A nanobody interface with a Coriobacteriia oxidoreductase

The target is an oxidoreductase from Coriobacteriia, or possibly one domain of it: MADQKYALLVDYTYFSGNHAAEIACKEELGLPLDQFGIKEVEVGPFRKAEGSDGDAWEWFYIPCPTSIFSEHWGTGGDKAGQRPLAVQVEESASMYYGTLEEMQAKMAEFDRPMVLFQL

The starting binder is a nanobody (VHH): QVQLQESGGGLVQAGGSLRLSCAASGSIFDSYTLGWYRQAPGKQRELVAAILNYGALNYANSVKGRFTISRDNAANTVYLQMNSLKPEDTAVYYCNVAERVSESRVEDYWGQGTQVTVSS

Structure prediction before any mutation:
Amino acid sequence: MADQKYALLVDYTYFSGNHAAEIACKEELGLPLDQFGIKEVEVGPFRKAEGSDGDAWEWFYIPCPTSIFSEHWGTGGDKAGQRPLAVQVEESASMYYGTLEEMQAKMAEFDRPMVLFQL
Amino acid sequence: QVQLQESGGGLVQAGGSLRLSCAASGSIFDSYTLGWYRQAPGKQRELVAAILNYGALNYANSVKGRFTISRDNAANTVYLQMNSLKPEDTAVYYCNVAERVSESRVEDYWGQGTQVTVSS
Repeated sequence: MADQKYALLVDYTYFSGNHAAEIACKEELGLPLDQFGIKEVEVGPFRKAEGSDGDAWEWFYIPCPTSIFSEHWGTGGDKAGQRPLAVQVEESASMYYGTLEEMQAKMAEFDRPMVLFQL
Repeated sequence: QVQLQESGGGLVQAGGSLRLSCAASGSIFDSYTLGWYRQAPGKQRELVAAILNYGALNYANSVKGRFTISRDNAANTVYLQMNSLKPEDTAVYYCNVAERVSESRVEDYWGQGTQVTVSS
């Protein structure tokens, strides 16, 4: 029980410029303007497949958990197992939160690539 | 410079398991993306699994739930645990390390590949 692992699952095909998850997490934790629990950052580089754009490397600008988020929602955190507000504001299918096992299973349910953050 | 050496490939029956290892001879920094790719005969090379910057994990749809990528920083090694193997997983598996060094440039390092063959 004390070793329960948690994860955040992100649909990186989702393109967001609205910063709703960043703001929601900041308000939930009462963070100063220059600190973030969720931050939109560049993730990559990786290659999805040679045929999609030749041999091009890819990267995505996606919402990512910071160490602050992991301290609260990861193993042993004060909010571990509780649904983050950032996930609620992104309900239209871009972010999911739960145990590592739940998120691995959810990732397998989708027929598209997703990014898994272990917290 | 990073040099990569894969090991652990071989012949296995469908439903079986293999663990691939990728030993690095240089430093692997946290800014690097670490990945396993594969290329089957007559097919294009495809991503299998990656450990991205910020600790994000990315898996191809075809291997989700069956394969697990991990790293051991003390051993300077990247692993791919492959379970519930299918004949469709037959391919040469390549280890990769990459870093975006500018707006349009990636520095990348690849291993020589290791053959995985899954018999039905």

The site comprises the target's stretch from V41 to R47, the nearby W57 and W59, a strand from V115 to Q118, and a helix bearing M107. The binder's CDR2 lies against the strands, CDR3 covers the tryptophans, and CDR1 and the framework add hydrogen bonds. Residues are numbered sequentially along each chain, without an antibody scheme. Every structure and outcome here is a computational prediction, not a measurement.

Each variant applies swaps to the running best, initially the starting binder. Swapped residues always belong to the binder, and the residues they touch belong to the target.

1. A56L replaces an alanine resting on the target's V115 and F117, and N96W an asparagine that only grazes W57. The predicted verdict is destabilizing for binding. The variant cannot be placed reliably on the target, so crowding by the larger side chains is only a possible explanation.

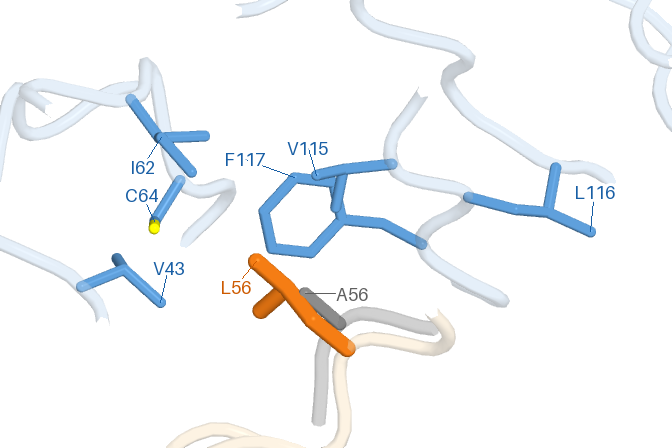
A56L is shown near the target's V43, V115 and F117, with the old side chain gray, the new one orange and target residues blue. Only one of the repeated predictions is pictured each time, with dashes for its possible hydrogen bonds; a bond that most other predictions lack is treated as absent in the text.

2. L57V shortens a leucine that touches the target's L116 and Q118 and shares a backbone hydrogen bond with L116. V106G removes a side chain lying on P45 and W57. Should these swaps be made, recognition is expected to deteriorate. No dependable binding geometry emerges, perhaps because two separate patches give up nonpolar surface at once.

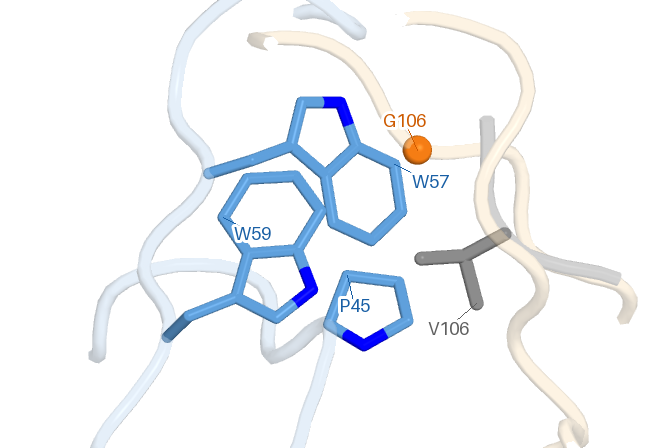
V106G is shown with the target's P45, W57 and W59.

3. N58L replaces an asparagine hydrogen-bonded to the target's M114 backbone, and D108E lengthens an aspartate lying against W57. If both are made, predicted binding goes up sharply, and this variant becomes the running best. L58 settles against the target's Y12 and F46, while E108 keeps W57 and adds a salt bridge to R47. Leucine probably suits its aromatic neighbours, and the longer acid may reach the arginine more easily, but their contributions cannot be separated.

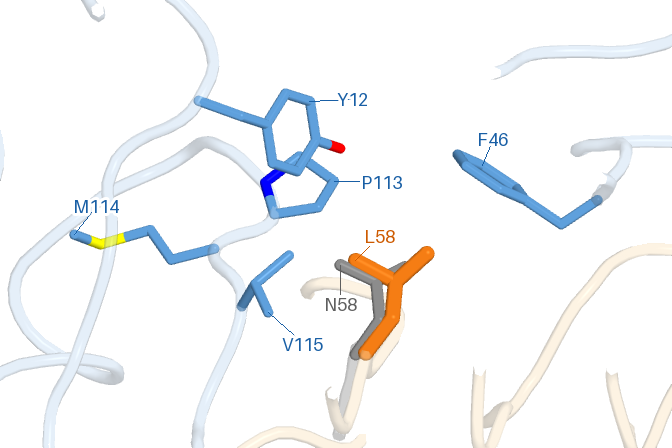
N58L is shown among the target's Y12, F46 and M114.

4. L57V again shortens the leucine on the target's L116 and Q118, now with E99W at a position that just brushes P45. The computed verdict is destabilizing. V57 keeps its backbone bond and contact with L116 but loses Q118, and W99 remains peripheral. Valine may be too short to span both strand residues.

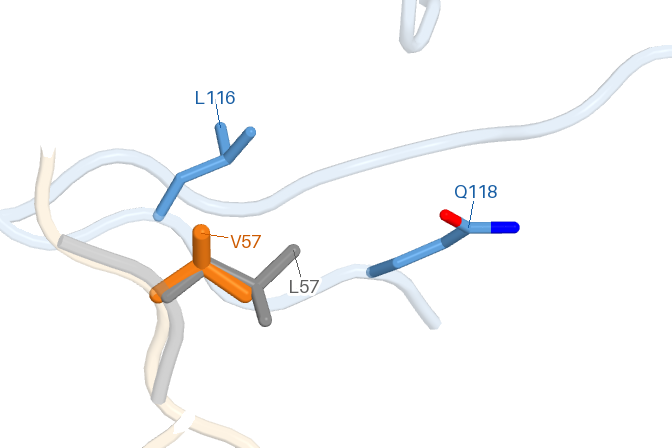
L57V is shown beside the target's L116 and Q118.

5. L57F changes the same leucine, and Y59V replaces a tyrosine leaning on the target's M107. Should both be made, modelled recognition deteriorates. F57 retains the backbone bond and Q118 but stops packing against L116, while V59 leaves M107 and merely skims P113. Poorer coverage of strand and helix is a likely cause.

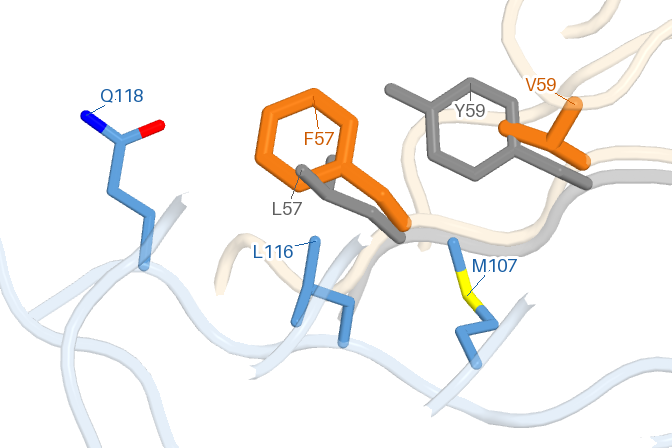
L57F and Y59V are shown with the target's M107, L116 and Q118.

6. Y54P removes a ring touching the target's V41, V43 and C64, and L57Y replaces the leucine on L116 and Q118. With these swaps, predicted binding goes down steeply. Y57 preserves the leucine's contacts, but P54 keeps only C64, and the binder's N53 loses its hydrogen bonds to the target's E42 and G44 backbone. Proline's rigidity may distort the loop.

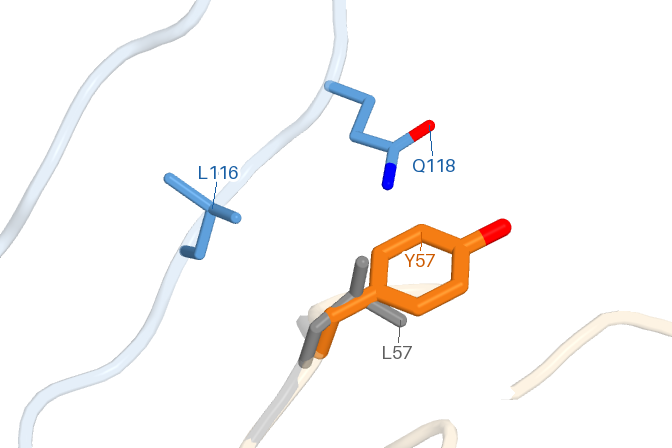
L57Y is shown beside the target's L116 and Q118.

7. G55F enlarges a glycine in faint contact with the target's L116 and F117, while Y59I replaces the tyrosine on M107. The pair is predicted to be strongly destabilizing for binding. No reliable arrangement is found. The loop may need glycine's flexibility, or the helix contact may need tyrosine's reach.

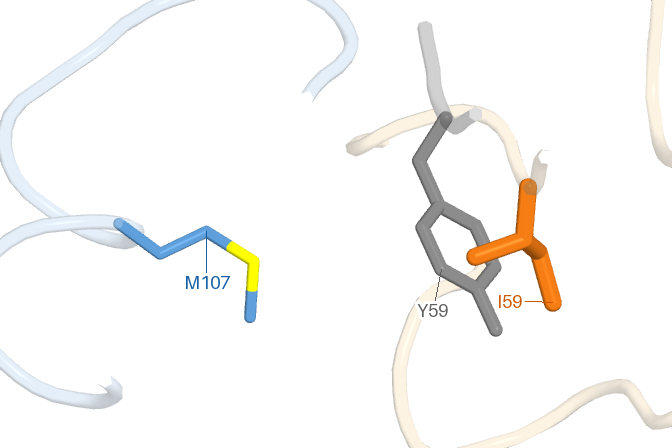
Y59I is shown with the target's M107.

8. L52T shrinks a leucine on the target's V43 and F46, and Y54E replaces the tyrosine on V41, V43 and C64. Should both be made, recognition is predicted to improve greatly, and both swaps are carried forward. T52 keeps F46 and E54 keeps V43, while the binder's A50 and A56 gain contacts with the target's F46 and V43, respectively. Less bulk may let CDR2 sit closer, although two hydrogen bonds are lost elsewhere and the contacts do not fully explain the gain.

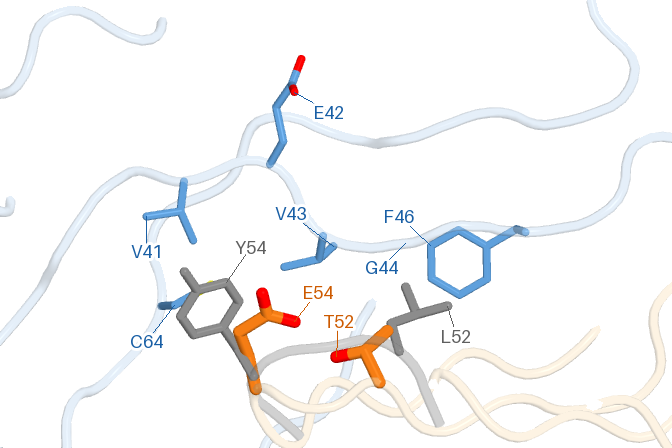
Y54E and L52T are shown with the target's V41, V43, F46 and C64.

9. L58I reshapes the leucine on the target's F46, and E108G removes the glutamate on W57. If these are made, computed binding falls markedly. I58 touches F46 and V115, but G108 has no steady partner, and the binder's E54 and A56 lose the target's V43. Both the missing CDR3 side chain and a shifted CDR2 could contribute.

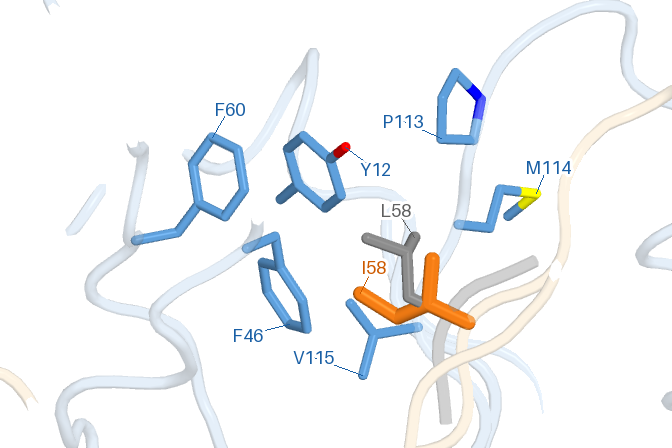
L58I is shown among the target's Y12, F46, M114 and V115.

10. A56W replaces the alanine on the target's V43 and F117, and E108W the glutamate on W57. The modelled verdict is severely destabilizing. The complex has no trustworthy geometry, which is consistent with limited room at position 56 but does not establish it.

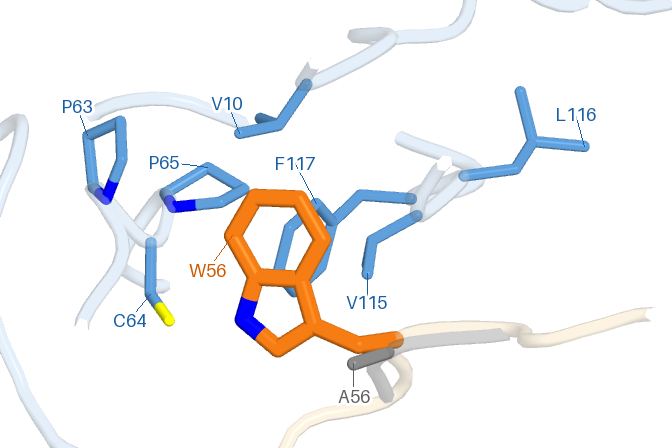
A56W, laid onto the earlier design's pose, is shown near the target's C64, V115 and F117.

11. E54F replaces the glutamate on the target's V43, while R100L removes an arginine that forms a salt bridge with E42 and lies on W59. Should both be made, recognition is expected to deteriorate greatly. The binder's placement becomes uncertain. Leucine cannot form the salt bridge, which may account for part of the loss.

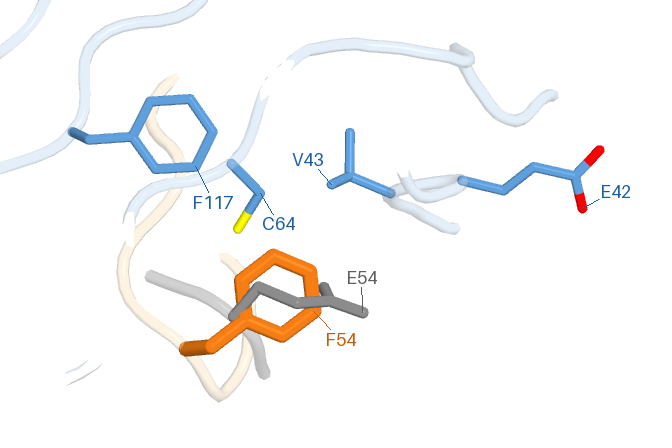
E54F is shown with the target's E42, V43, C64 and F117.

12. E54V and A56V change two residues touching the target's V43, the alanine also meeting F117. With both in place, predicted binding drops sharply. V54 keeps V43, but V56 moves to Y12 and V115, and the binder's L57 loses its backbone bond and packing along the target strand. A branched side chain at 56 may lever its neighbour away.

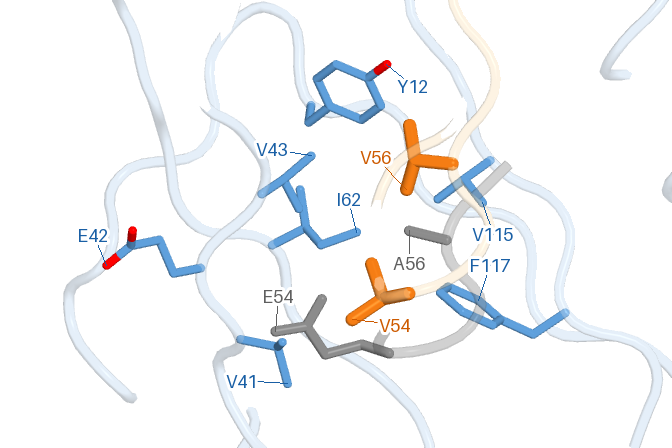
A56V and E54V are shown with the target's Y12, V43, V115 and F117.

13. G55V replaces the glycine skimming the target's L116 and F117, and A56V the alanine on V43 and F117. The predicted verdict is strongly destabilizing. No convincing complex results, plausibly because this part of the loop cannot accommodate adjacent valines.

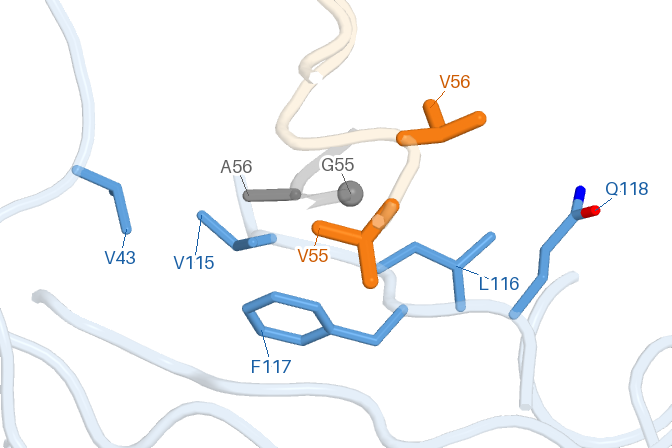
A56V and G55V, laid onto the earlier design's pose, are shown near the target's V43, L116 and F117.

14. L57H replaces the leucine on the target's L116 and Q118, and N96E the asparagine at the edge of W57. Should these be made, computed recognition deteriorates severely. Without a reliable structure the cause is unclear, though burying a more polar group at either position could be costly.

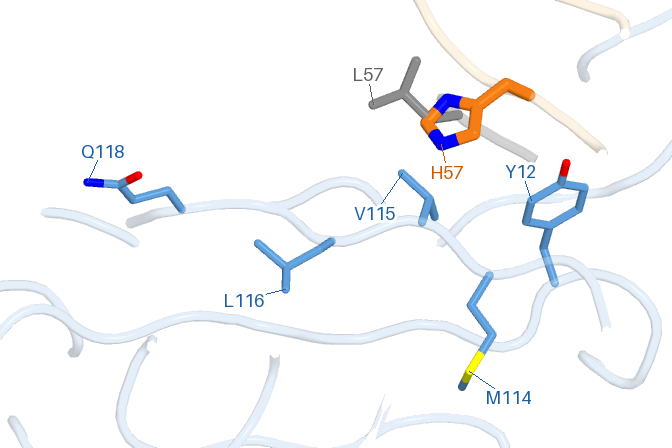
L57H is shown with the target's V115, L116 and Q118.

15. T52A trims the threonine on the target's F46, and L57I reshapes the leucine on L116 and Q118. If both are made, predicted binding goes up, giving a new running best. A52 touches G44 as well as F46, and I57 preserves the leucine's contacts. The binder's T33 and N53 regain hydrogen bonds to the target's P45 and E42 backbone, although some framework contacts lapse. Alanine may permit a closer fit, but neither swap is tested alone.

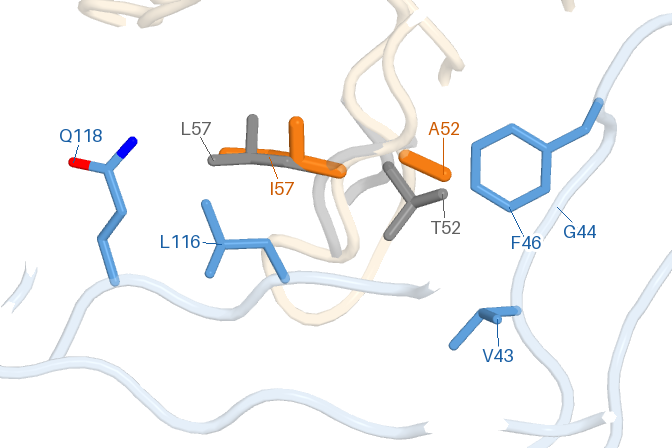
L57I and T52A are shown with the target's G44, F46, L116 and Q118.

16. I57R replaces the isoleucine on the target's L116 and Q118, and V106L enlarges a valine on P45, W57 and W59. The computed verdict is heavily destabilizing. R57 loses the backbone bond and only grazes the strand, while L106 loses W59. A long, charged side chain seems poorly suited to lie against the target's L116.

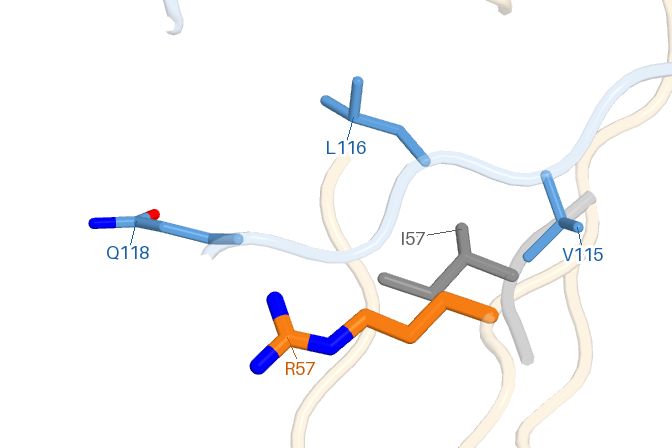
I57R is shown beside the target's V115, L116 and Q118.

17. A52Q enlarges the alanine on the target's G44 and F46, and R100H replaces the arginine engaging E42 and W59. Should both be made, recognition is predicted to deteriorate greatly. Q52 bonds to the G44 backbone but leaves F46, and H100 trades the salt bridge for a hydrogen bond. The binder's T33 and N53 lose their regained bonds, suggesting that the new contacts do not repay a disturbed fit and weaker charge pairing.

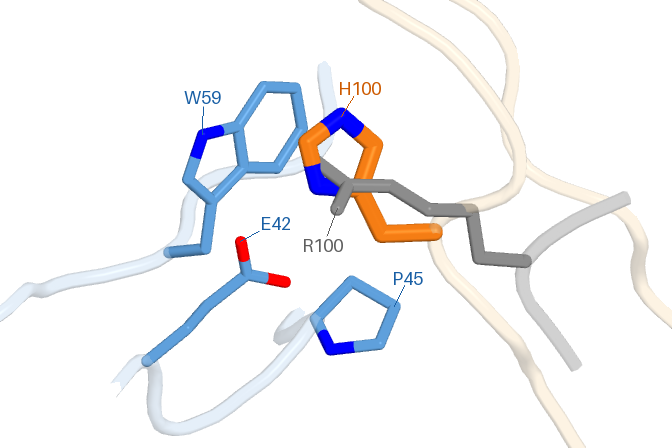
R100H is shown with the target's E42, P45 and W59.

The best design overall is variant 15, which differs from the start by L52A, Y54E, L57I, N58L and D108E. It is predicted to bind far better than the starting nanobody, and its interface is modelled with confidence.

Its sequence is: QVQLQESGGGLVQAGGSLRLSCAASGSIFDSYTLGWYRQAPGKQRELVAAIANEGAILYANSVKGRFTISRDNAANTVYLQMNSLKPEDTAVYYCNVAERVSESRVEEYWGQGTQVTVSS

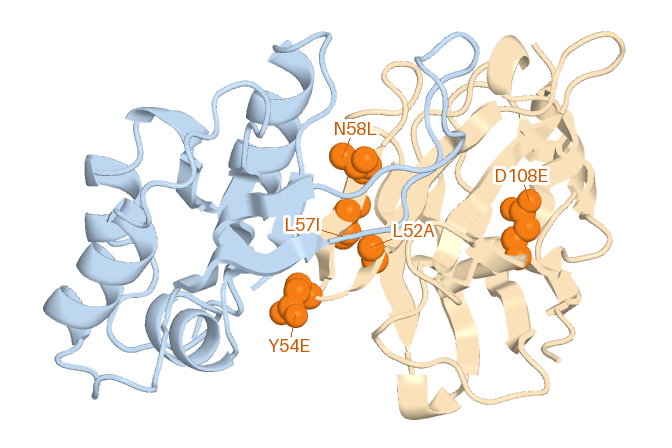
The final complex is shown with the target pale blue, the binder pale orange and the side chains that differ from the start as orange spheres.

Because every variant carries two swaps, preferences at single positions remain inferences. In the binder's CDR2, the predictions favor small residues at 52, 55 and 56, glutamate at 54, and aliphatic side chains at 57 and 58. Isoleucine or leucine at 57 covers the target's L116 and Q118 while keeping the backbone bond, and leucine at 58 covers F46. The binder's T33 and N53 hold the target backbone between E42 and P45, and its Y59 meets the helix at M107.

In CDR3, the predictions favor R100 and E108 opposite the target's E42 and R47, with V106 over the tryptophans. They argue against added bulk at 52, 55 or 56, proline or purely hydrophobic residues at 54, and shorter, aromatic or charged residues at 57. They also disfavor removing the ring at 59 or the charge at 100 or 108.